Client: Which surface of the target does this nanobody cover?

Consultant: It covers a patch of short helices, loops and strand residues, along with both chain ends, on the bacillithiol system redox-active protein YtxJ from an Acidobacteriota bacterium. All structures and binding outcomes here are computed, not measured.

Client: The target sequence is: MTTYQEIESKTKLEELIRSTREHPLLIFKHSNSCGISNRAFDEFQKYLDTPESASVGNYVIVVQNSREASDELERLTGIRHESPQAILVNKGKAIWSDSHMALKKGLLLDALKNLSL

The starting binder is: EVQLVESGGGLVQPGGSLRLSCAASDYTSSKYSYGWYRQAPGKGREFVAAINPFGMTFYADSVKGRFTISRDNSKNTVYLQMNSLRAEDTAVYYCAAASFAKGYKVYWGQGTQVTVSS

Modelled complex:
């Protein structure tokens, strides 16, 4: 399984968003006390097992661990917070997002088609 | 269609090193993400390392600090330098290539055997 990194602070999130000038990121917002989010997180891990997932840096915000990072992502992208939620960020902008029951391996793979080199 | 040919596998003692190569047939291989996967007998295929067109590299926890992925776009070749090899690294190693362009597909090589044994 391809690893992901957890974003645990507002400062780390800001750094990562700036880094999208160089490379795209997929950020998954997870609520570890929510059954829908747990099922979507299982799908995210299946996505991480694919060769396609290496096309981006993959990160997780566990909302219970850093509400500040979750709030800052909403502020910087303009995408209303949800959990579960996935946001693809490139060059400082959210170029794709989706949430809840839709977050399956196939949808996450399809999101990568929004990238261009 | 991209064809991938792995080479560099073999028999090596614990603690030894090997360098795997993955030669890609497609001239535009610099646009692909490449990964190495491995499969031991009776087990599923597992991720080892990957490198993408943006220069990001990724590693499974079990190989961090021991394996290094790199690419030479002039030779359309991706390498996996494997140091400090252990018996549990014994597997068939597969190269994979993926592109996020329209018509996105994953291409797999045929594999190369790595055996770590005394």
């Amino acid at each position: 399984m391809t690893t992901y990194q957890e974003i645990e602070s507002k400062t780390k999130l800001e750094e990562l968003i700036r880094s999208t000038r160089e490379h795209p990121l997929l950020i998954f917002k997870h609520s570890n006390s929510c059954g829908i989010s747990n099922r979507a997180f299982d799908e995210f891990q299946k996505y991480l097992d694919t060769p396609e997932s290496a096309s981006v840096g993959n990160y997780v915000i566990v909302v219970q661990n850093s509400r500040e990072a979750s709030d800052e992502l909403e502020r910087l992208t303009g995408i209303r917070h949800e959990s579960p939620q996935a946001i693809l960020v490139n060059k400082g902008k959210a170029i794709w997002s989706d949430s809840h029951m839709a977050l399956k391996k196939g949808l996450l793979l399809d999101a990568l088609k929004n990238l261009s080199l | 269609e991209v064809q991938l040919v792995e080479s560099g596998g073999g028999l090596v003692q614990p603690g030894g090193s090997l360098r795997l190569s993955c030669a890609a047939s497609d001239y535009t291989s610099s646009k692909y993400s490449y990964g190495w996967y491995r499969q031991a007998p009776g087990k599923g295929r597992e991720f080892v390392a990957a490198i993408n067109p943006f220069g990001m590299t990724f590693y499974a926890d079990s190989v961090k600090g021991r394996f290094t992925i790199s690419r030479d776009n002039s030779k359309n070749t991706v390498y996996l330098q494997m140091n400090s090899l252990r018996a549990e690294d014994t597997a068939v190693y597969y190269c994979a290539a993926a592109s996020f362009a329209k018509g996105y597909k994953v291409y797999w090589g045929q594999g190369t055997q790595v055996t770590v044994s005394s």

Consultant: Numbering runs sequentially along each chain, without an antibody scheme. Each mutant is made from, and compared with, the best design so far, called the template.

Client: Does Phe54Ala with Phe100Trp enhance binding?

Consultant: No, predicted binding falls sharply. In the template, CDR2's Phe54 rests against target His23, Pro24 and Leu117, while CDR3's Phe100 meets target Ser55, Leu112, Leu115 and Leu117. The mutant cannot be placed reliably. Alanine removes a ring and tryptophan adds bulk, so either swap could be responsible.

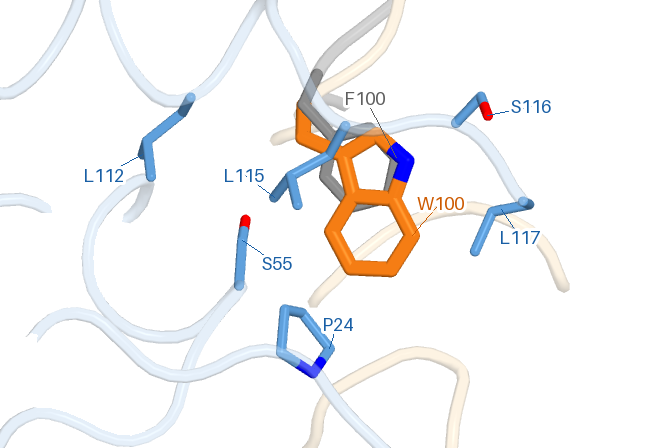
Phe100Trp laid onto the template's pose near target Ser55, Leu112, Leu115 and Leu117, with the old side chain gray, the new one orange and target residues blue. Each close-up shows one of several predicted models, with close polar atoms joined by dashes; a bond that most other predictions lack is treated as absent in the text.

Client: Does Met56Glu weaken or strengthen binding?

Consultant: It weakens predicted binding greatly. Met56, in CDR2, lies against target His23 and Gly57, and with glutamate no dependable binding arrangement emerges. Burying a charge where a flexible, nonpolar side chain sits is probably costly.

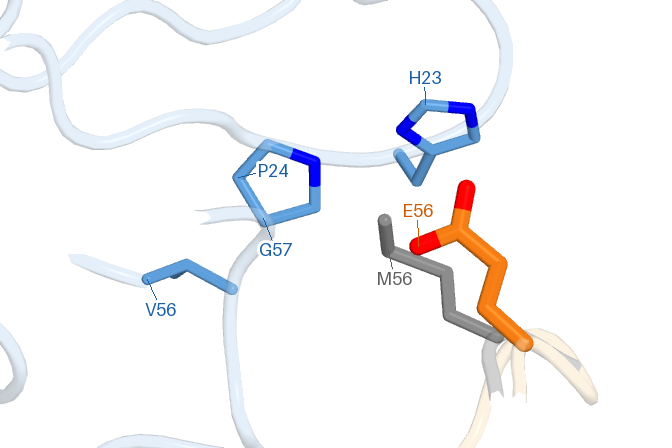
Met56Glu overlaid on the template's pose, beside target His23, Pro24, Val56 and Gly57.

Client: Would Tyr59Gln with Ala96Ile likely compromise the binder's hold?

Consultant: Yes, the hold is predicted to loosen. In CDR2, Tyr59 only grazes target Thr3, and glutamine finds no lasting partner. CDR3's residue 96 touches target Pro51 either way. Binder Tyr104 gains hydrogen bonds to target Asp110, and binder Phe58 reaches target Val56, but binder Trp108 loses target Pro51 and binder Ala98 loses target Glu52. Isoleucine may crowd its neighbours, though the swaps cannot be separated.

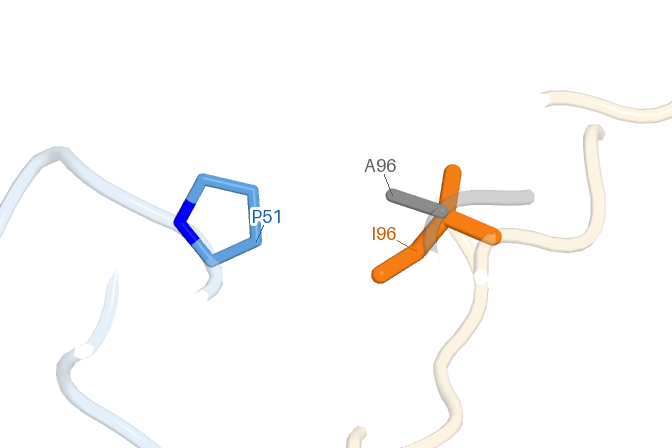
Ala96Ile beside target Pro51.

Client: True or false: Ala98Val makes it a weaker binder.

Consultant: False, it is predicted to bind more strongly, and this mutant becomes the template. Both side chains at this CDR3 position touch Pro51 and Glu52 on a target helix, but valine's extra methyl groups plausibly fill the space better. Binder Tyr104 also gains a hydrogen bond to the backbone of target Leu112.

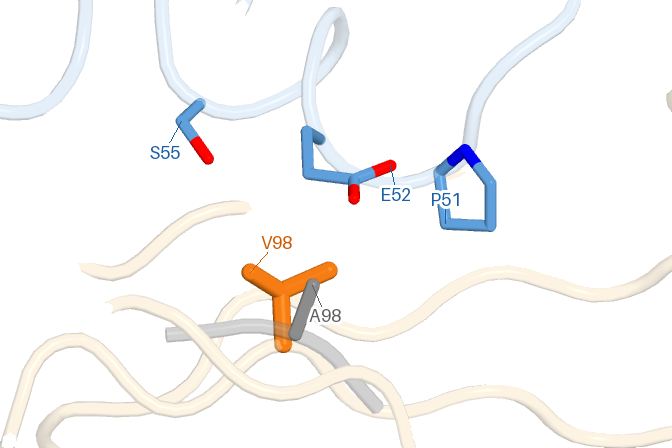
Ala98Val beside target Pro51, Glu52 and Ser55.

Client: On this template, should I expect Met56Glu to leave binding intact, or change it?

Consultant: Expect a large change for the worse. Methionine here contacts target His23, Val56 and Gly57, and the glutamate mutant again has no trustworthy placement. That reinforces the inference that this spot suits a nonpolar chain better than a carboxylate.

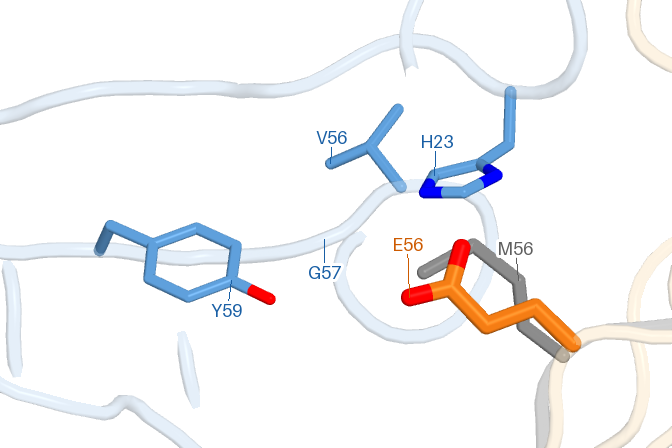
Met56Glu with target His23, Val56, Gly57 and Tyr59.

Client: I'm deciding whether to order Phe58Val. Does it bind better or worse than the template?

Consultant: Much worse, by prediction. The CDR2 ring covers target Ala54 and Gly57, whereas valine merely brushes target Thr2 and Thr3. Binder Asn52 also loses its hydrogen bond to the backbone of target Ala54. Alanine and glycine offer little side chain, so the binder probably has to supply the reach, and valine falls short.

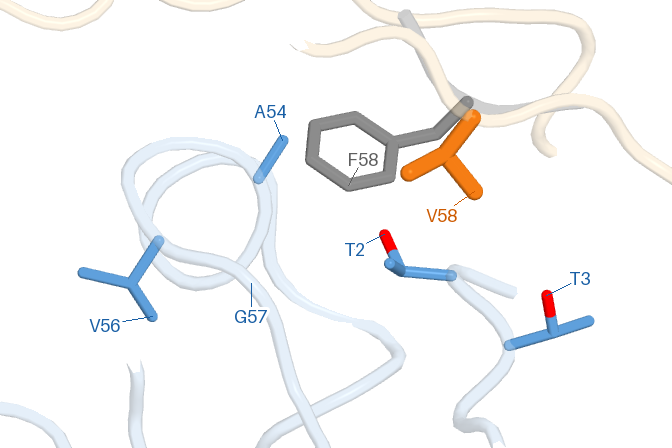
Phe58Val near target Thr2, Thr3, Ala54 and Gly57.

Client: Does Asn52Leu with Phe100Tyr enhance binding?

Consultant: No, it greatly reduces modelled binding. CDR2's Asn52 hydrogen-bonds to the backbone of target Ala54 and touches target Ser55, while binder Phe100 meets target Ser55 and Leu117. The mutant yields no convincing complex. Leucine's side chain cannot make that bond, and tyrosine brings a hydroxyl toward a largely nonpolar patch; either could matter.

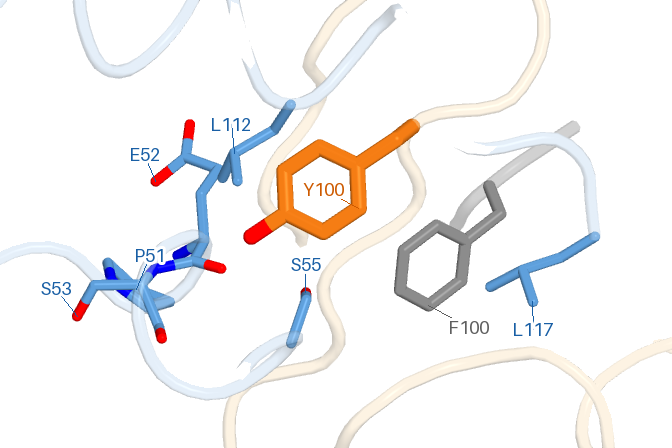
Phe100Tyr laid onto the template's pose near target Glu52, Ser55, Leu112 and Leu117.

Client: Does Phe54Tyr with Val106Thr weaken or strengthen binding?

Consultant: Neither; predicted binding is about steady, so the template stays. Tyrosine keeps the ring's contacts with target His23, Pro24 and Leu117. In CDR3, Thr106 still touches target Pro51 but trades packing against target Glu52 for a hydrogen bond to it. Both swaps roughly preserve shape, which may explain the tolerance.

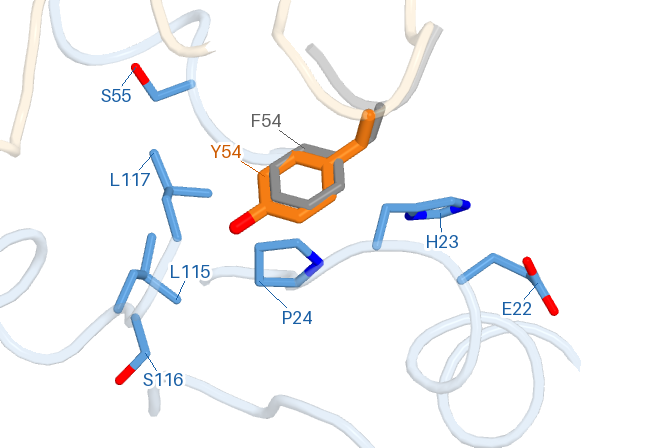
Phe54Tyr beside target His23, Pro24 and Leu117.

Client: Would Asn52Tyr with Phe58Ile likely compromise the hold?

Consultant: Yes, severely, according to the prediction. The pair removes both the amide bonded to target Ala54's backbone and the ring over target Ala54 and Gly57. The mutant's position is too uncertain to read new contacts. Crowding by tyrosine and poor coverage by isoleucine are both plausible.

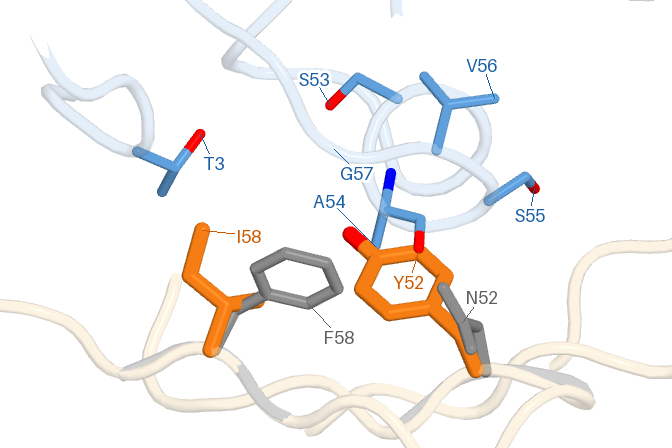
Asn52Tyr and Phe58Ile overlaid on the template's pose near target Ala54, Ser55 and Gly57.

Client: True or false: Phe58Trp makes it a weaker binder.

Consultant: True, it is predicted to be weaker. Tryptophan keeps target Ala54 and reaches target Thr2 and Val56, but gives up Gly57. The loss is milder than with valine, suggesting that a ring helps here and that phenylalanine's is the better fit.

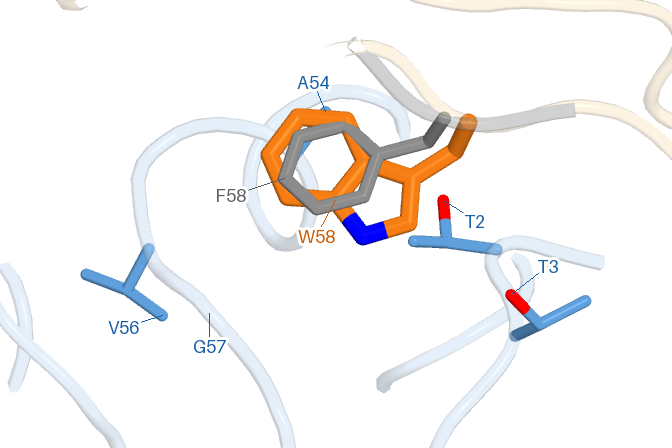
Phe58Trp among target Thr2, Ala54, Val56 and Gly57.

Client: Should I expect Phe54Trp with Gly103Pro to leave binding intact, or change it?

Consultant: Expect a change for the better, and both swaps enter the template. Trp54 keeps target His23, Pro24 and Leu117 and adds Leu115. In CDR3, Gly103 skims target Lys113, while proline has no persistent contact. Binder Phe58 gains target Val56, although binder Met56 loses target Gly57, and binder Asn52 and Tyr104 lose their hydrogen bonds to the target backbone. A broader ring, a stiffer loop or both may outweigh those losses.

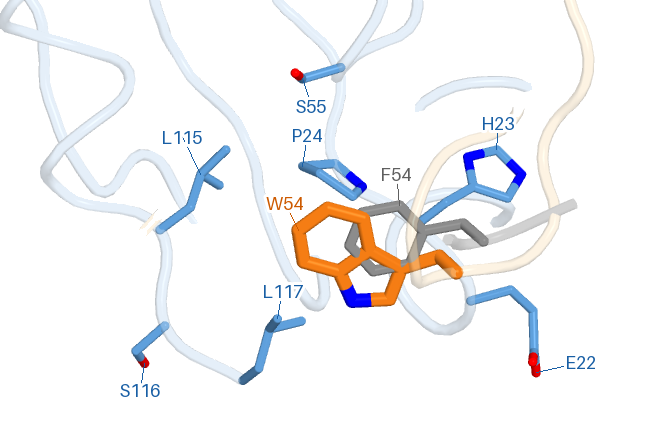
Phe54Trp beside target His23, Pro24, Leu115 and Leu117.

Client: Suppose I order Ser33Thr with Tyr59Phe. Does it bind better or worse?

Consultant: Better; predicted binding improves, and both swaps carry forward. In CDR1, Thr33 keeps serine's packing and hydrogen bond with target Ser55 and also touches target Ala54, presumably through its added methyl. Binder residue 59 loses its faint contact with target Thr3. Binder Asn52 regains its bond to target Ala54, and binder Met56 and Phe100 recover target Gly57 and Leu112 respectively, while binder Phe58 leaves target Val56.

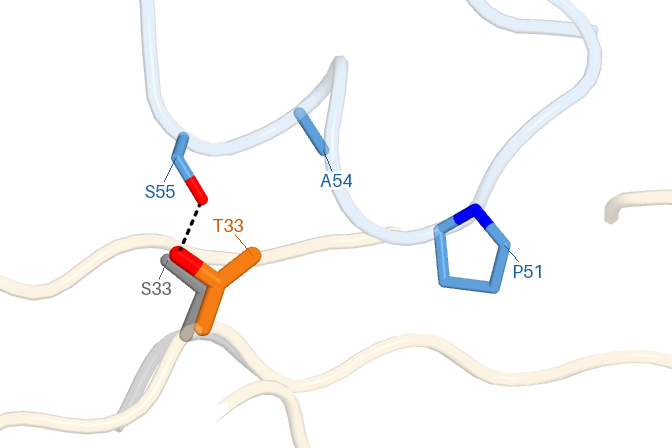
Ser33Thr beside target Pro51, Ala54 and Ser55.

Client: Does the reverse swap, Phe59Tyr, enhance binding?

Consultant: No, computed binding is essentially unaltered, and the template keeps Phe59. Neither ring holds a consistent contact with the target. Since undoing this swap matters so little, Ser33Thr probably accounts for the preceding gain.

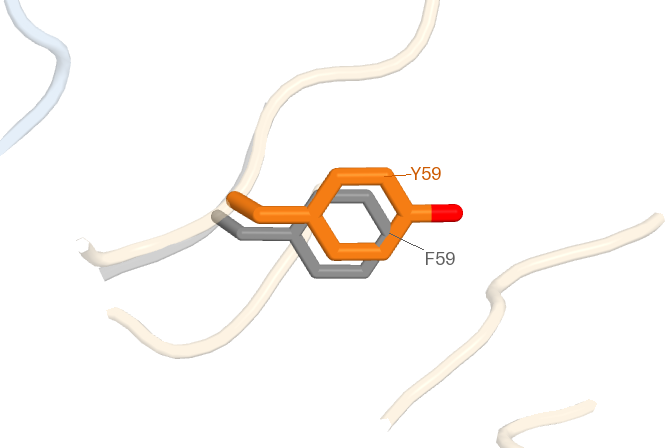
Phe59Tyr, with no target residue close enough to be drawn.

Client: Does Phe100Leu weaken or strengthen binding?

Consultant: It strengthens predicted binding, and Leu100 joins the template. Phenylalanine touches target Glu52, Ser55, Leu112 and Leu117, while leucine keeps only Ser55 and Leu117. The contacts alone don't explain the gain; perhaps a smaller nonpolar side chain settles in with less strain.

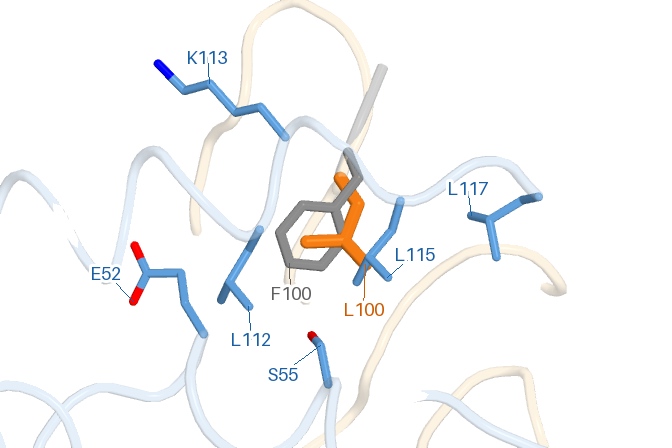
Phe100Leu near target Glu52, Ser55, Leu112 and Leu117.

Client: Would Thr33Leu with Met56Asn likely compromise the hold?

Consultant: Yes, the modelled hold is far weaker. Leucine lacks the hydroxyl that bonds to target Ser55 and adds bulk beside target Ala54. Asparagine is shorter and more polar than the methionine lying on target His23 and Gly57. No reliable bound structure emerges, and neither swap can be blamed alone.

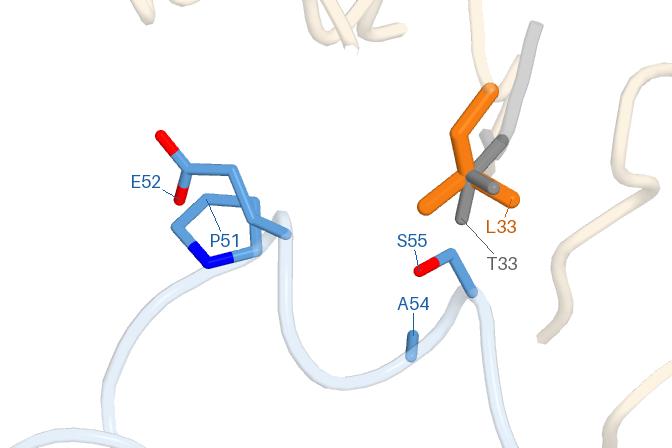
Thr33Leu with target Pro51, Glu52, Ala54 and Ser55.

Client: True or false: Leu100Ile makes it a weaker binder.

Consultant: False; predicted binding barely shifts, and leucine stays. Isoleucine loses target Ser55 but keeps target Leu117, suggesting that this nonpolar contact matters more than where the side chain branches.

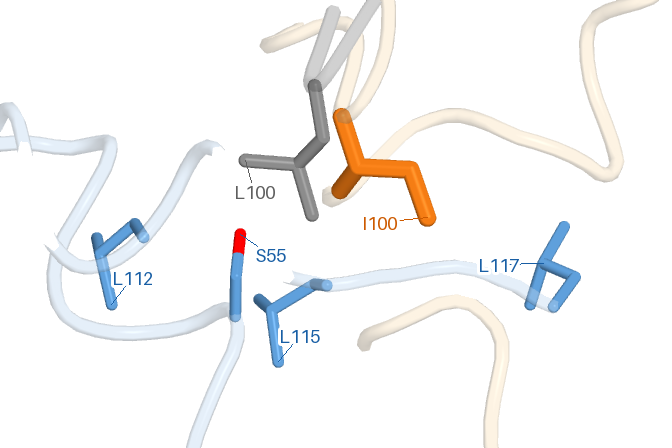
Leu100Ile near target Ser55, Leu112, Leu115 and Leu117.

Client: Should I expect Thr33Ser with Trp54Tyr to leave binding intact, or change it?

Consultant: Expect a change for the worse, so the template stands. Serine still hydrogen-bonds to target Ser55 but lacks threonine's packing against target Ala54 and Ser55. Tyrosine keeps target His23 and Pro24 while losing Leu115 and Leu117, and binder Pro53 also parts from target Leu117. Both swaps shed nonpolar contact, a likely cause, though their shares are unknown.

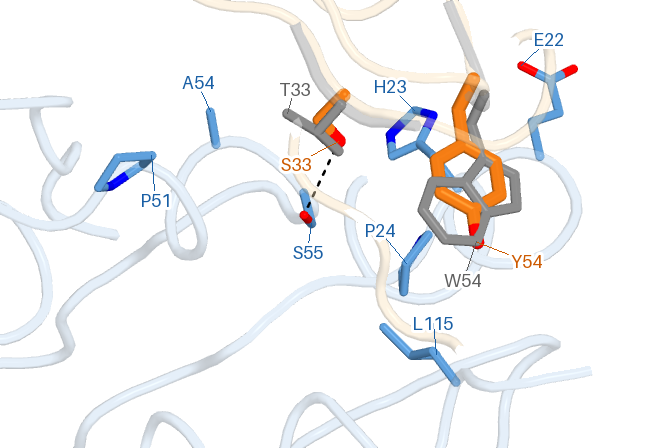
Trp54Tyr and Thr33Ser with target His23, Pro24, Ala54, Ser55 and Leu115.

Client: Which design is best overall?

Consultant: The one carrying Ser33Thr, Phe54Trp, Tyr59Phe, Ala98Val, Phe100Leu and Gly103Pro. It is predicted to bind far better than the start, with a confidently modelled interface. Its sequence is: EVQLVESGGGLVQPGGSLRLSCAASDYTSSKYTYGWYRQAPGKGREFVAAINPWGMTFFADSVKGRFTISRDNSKNTVYLQMNSLRAEDTAVYYCAAVSLAKPYKVYWGQGTQVTVSS

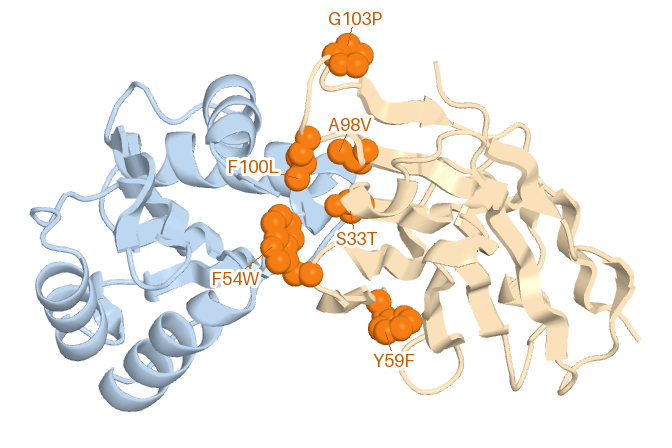
The whole final complex, with the target pale blue, the binder pale orange and side chains that differ from the start as orange spheres.

Client: So what does this target want from a binder?

Consultant: The predictions favor small hydrogen-bonding residues surrounded by well-fitted nonpolar ones. At the centre, binder Thr33 bonds to target Ser55, and binder Asn52 to the backbone of target Ala54 and Ser55. Around them, binder Trp54 spans target His23, Pro24, Leu115 and Leu117, binder Met56 lies on target His23 and Gly57, and binder Phe58 covers target Thr2, Ala54 and Gly57.

In CDR3 they favor valine at 98, against target Pro51 and Glu52, and leucine or isoleucine at 100, against target Leu117. Binder Tyr37, Val106 and Trp108 also gather around target Pro51, while binder position 59 accepts phenylalanine or tyrosine.

They argue against glutamate at binder position 56 and valine or tryptophan at 58. Bulkier residues at 33, 52, 96 or 100, alanine at 54 and asparagine at 56 also look risky, though that evidence comes only from paired swaps. Fit seems to matter more than added contacts, since a side chain that touches less of the target can still improve predicted binding.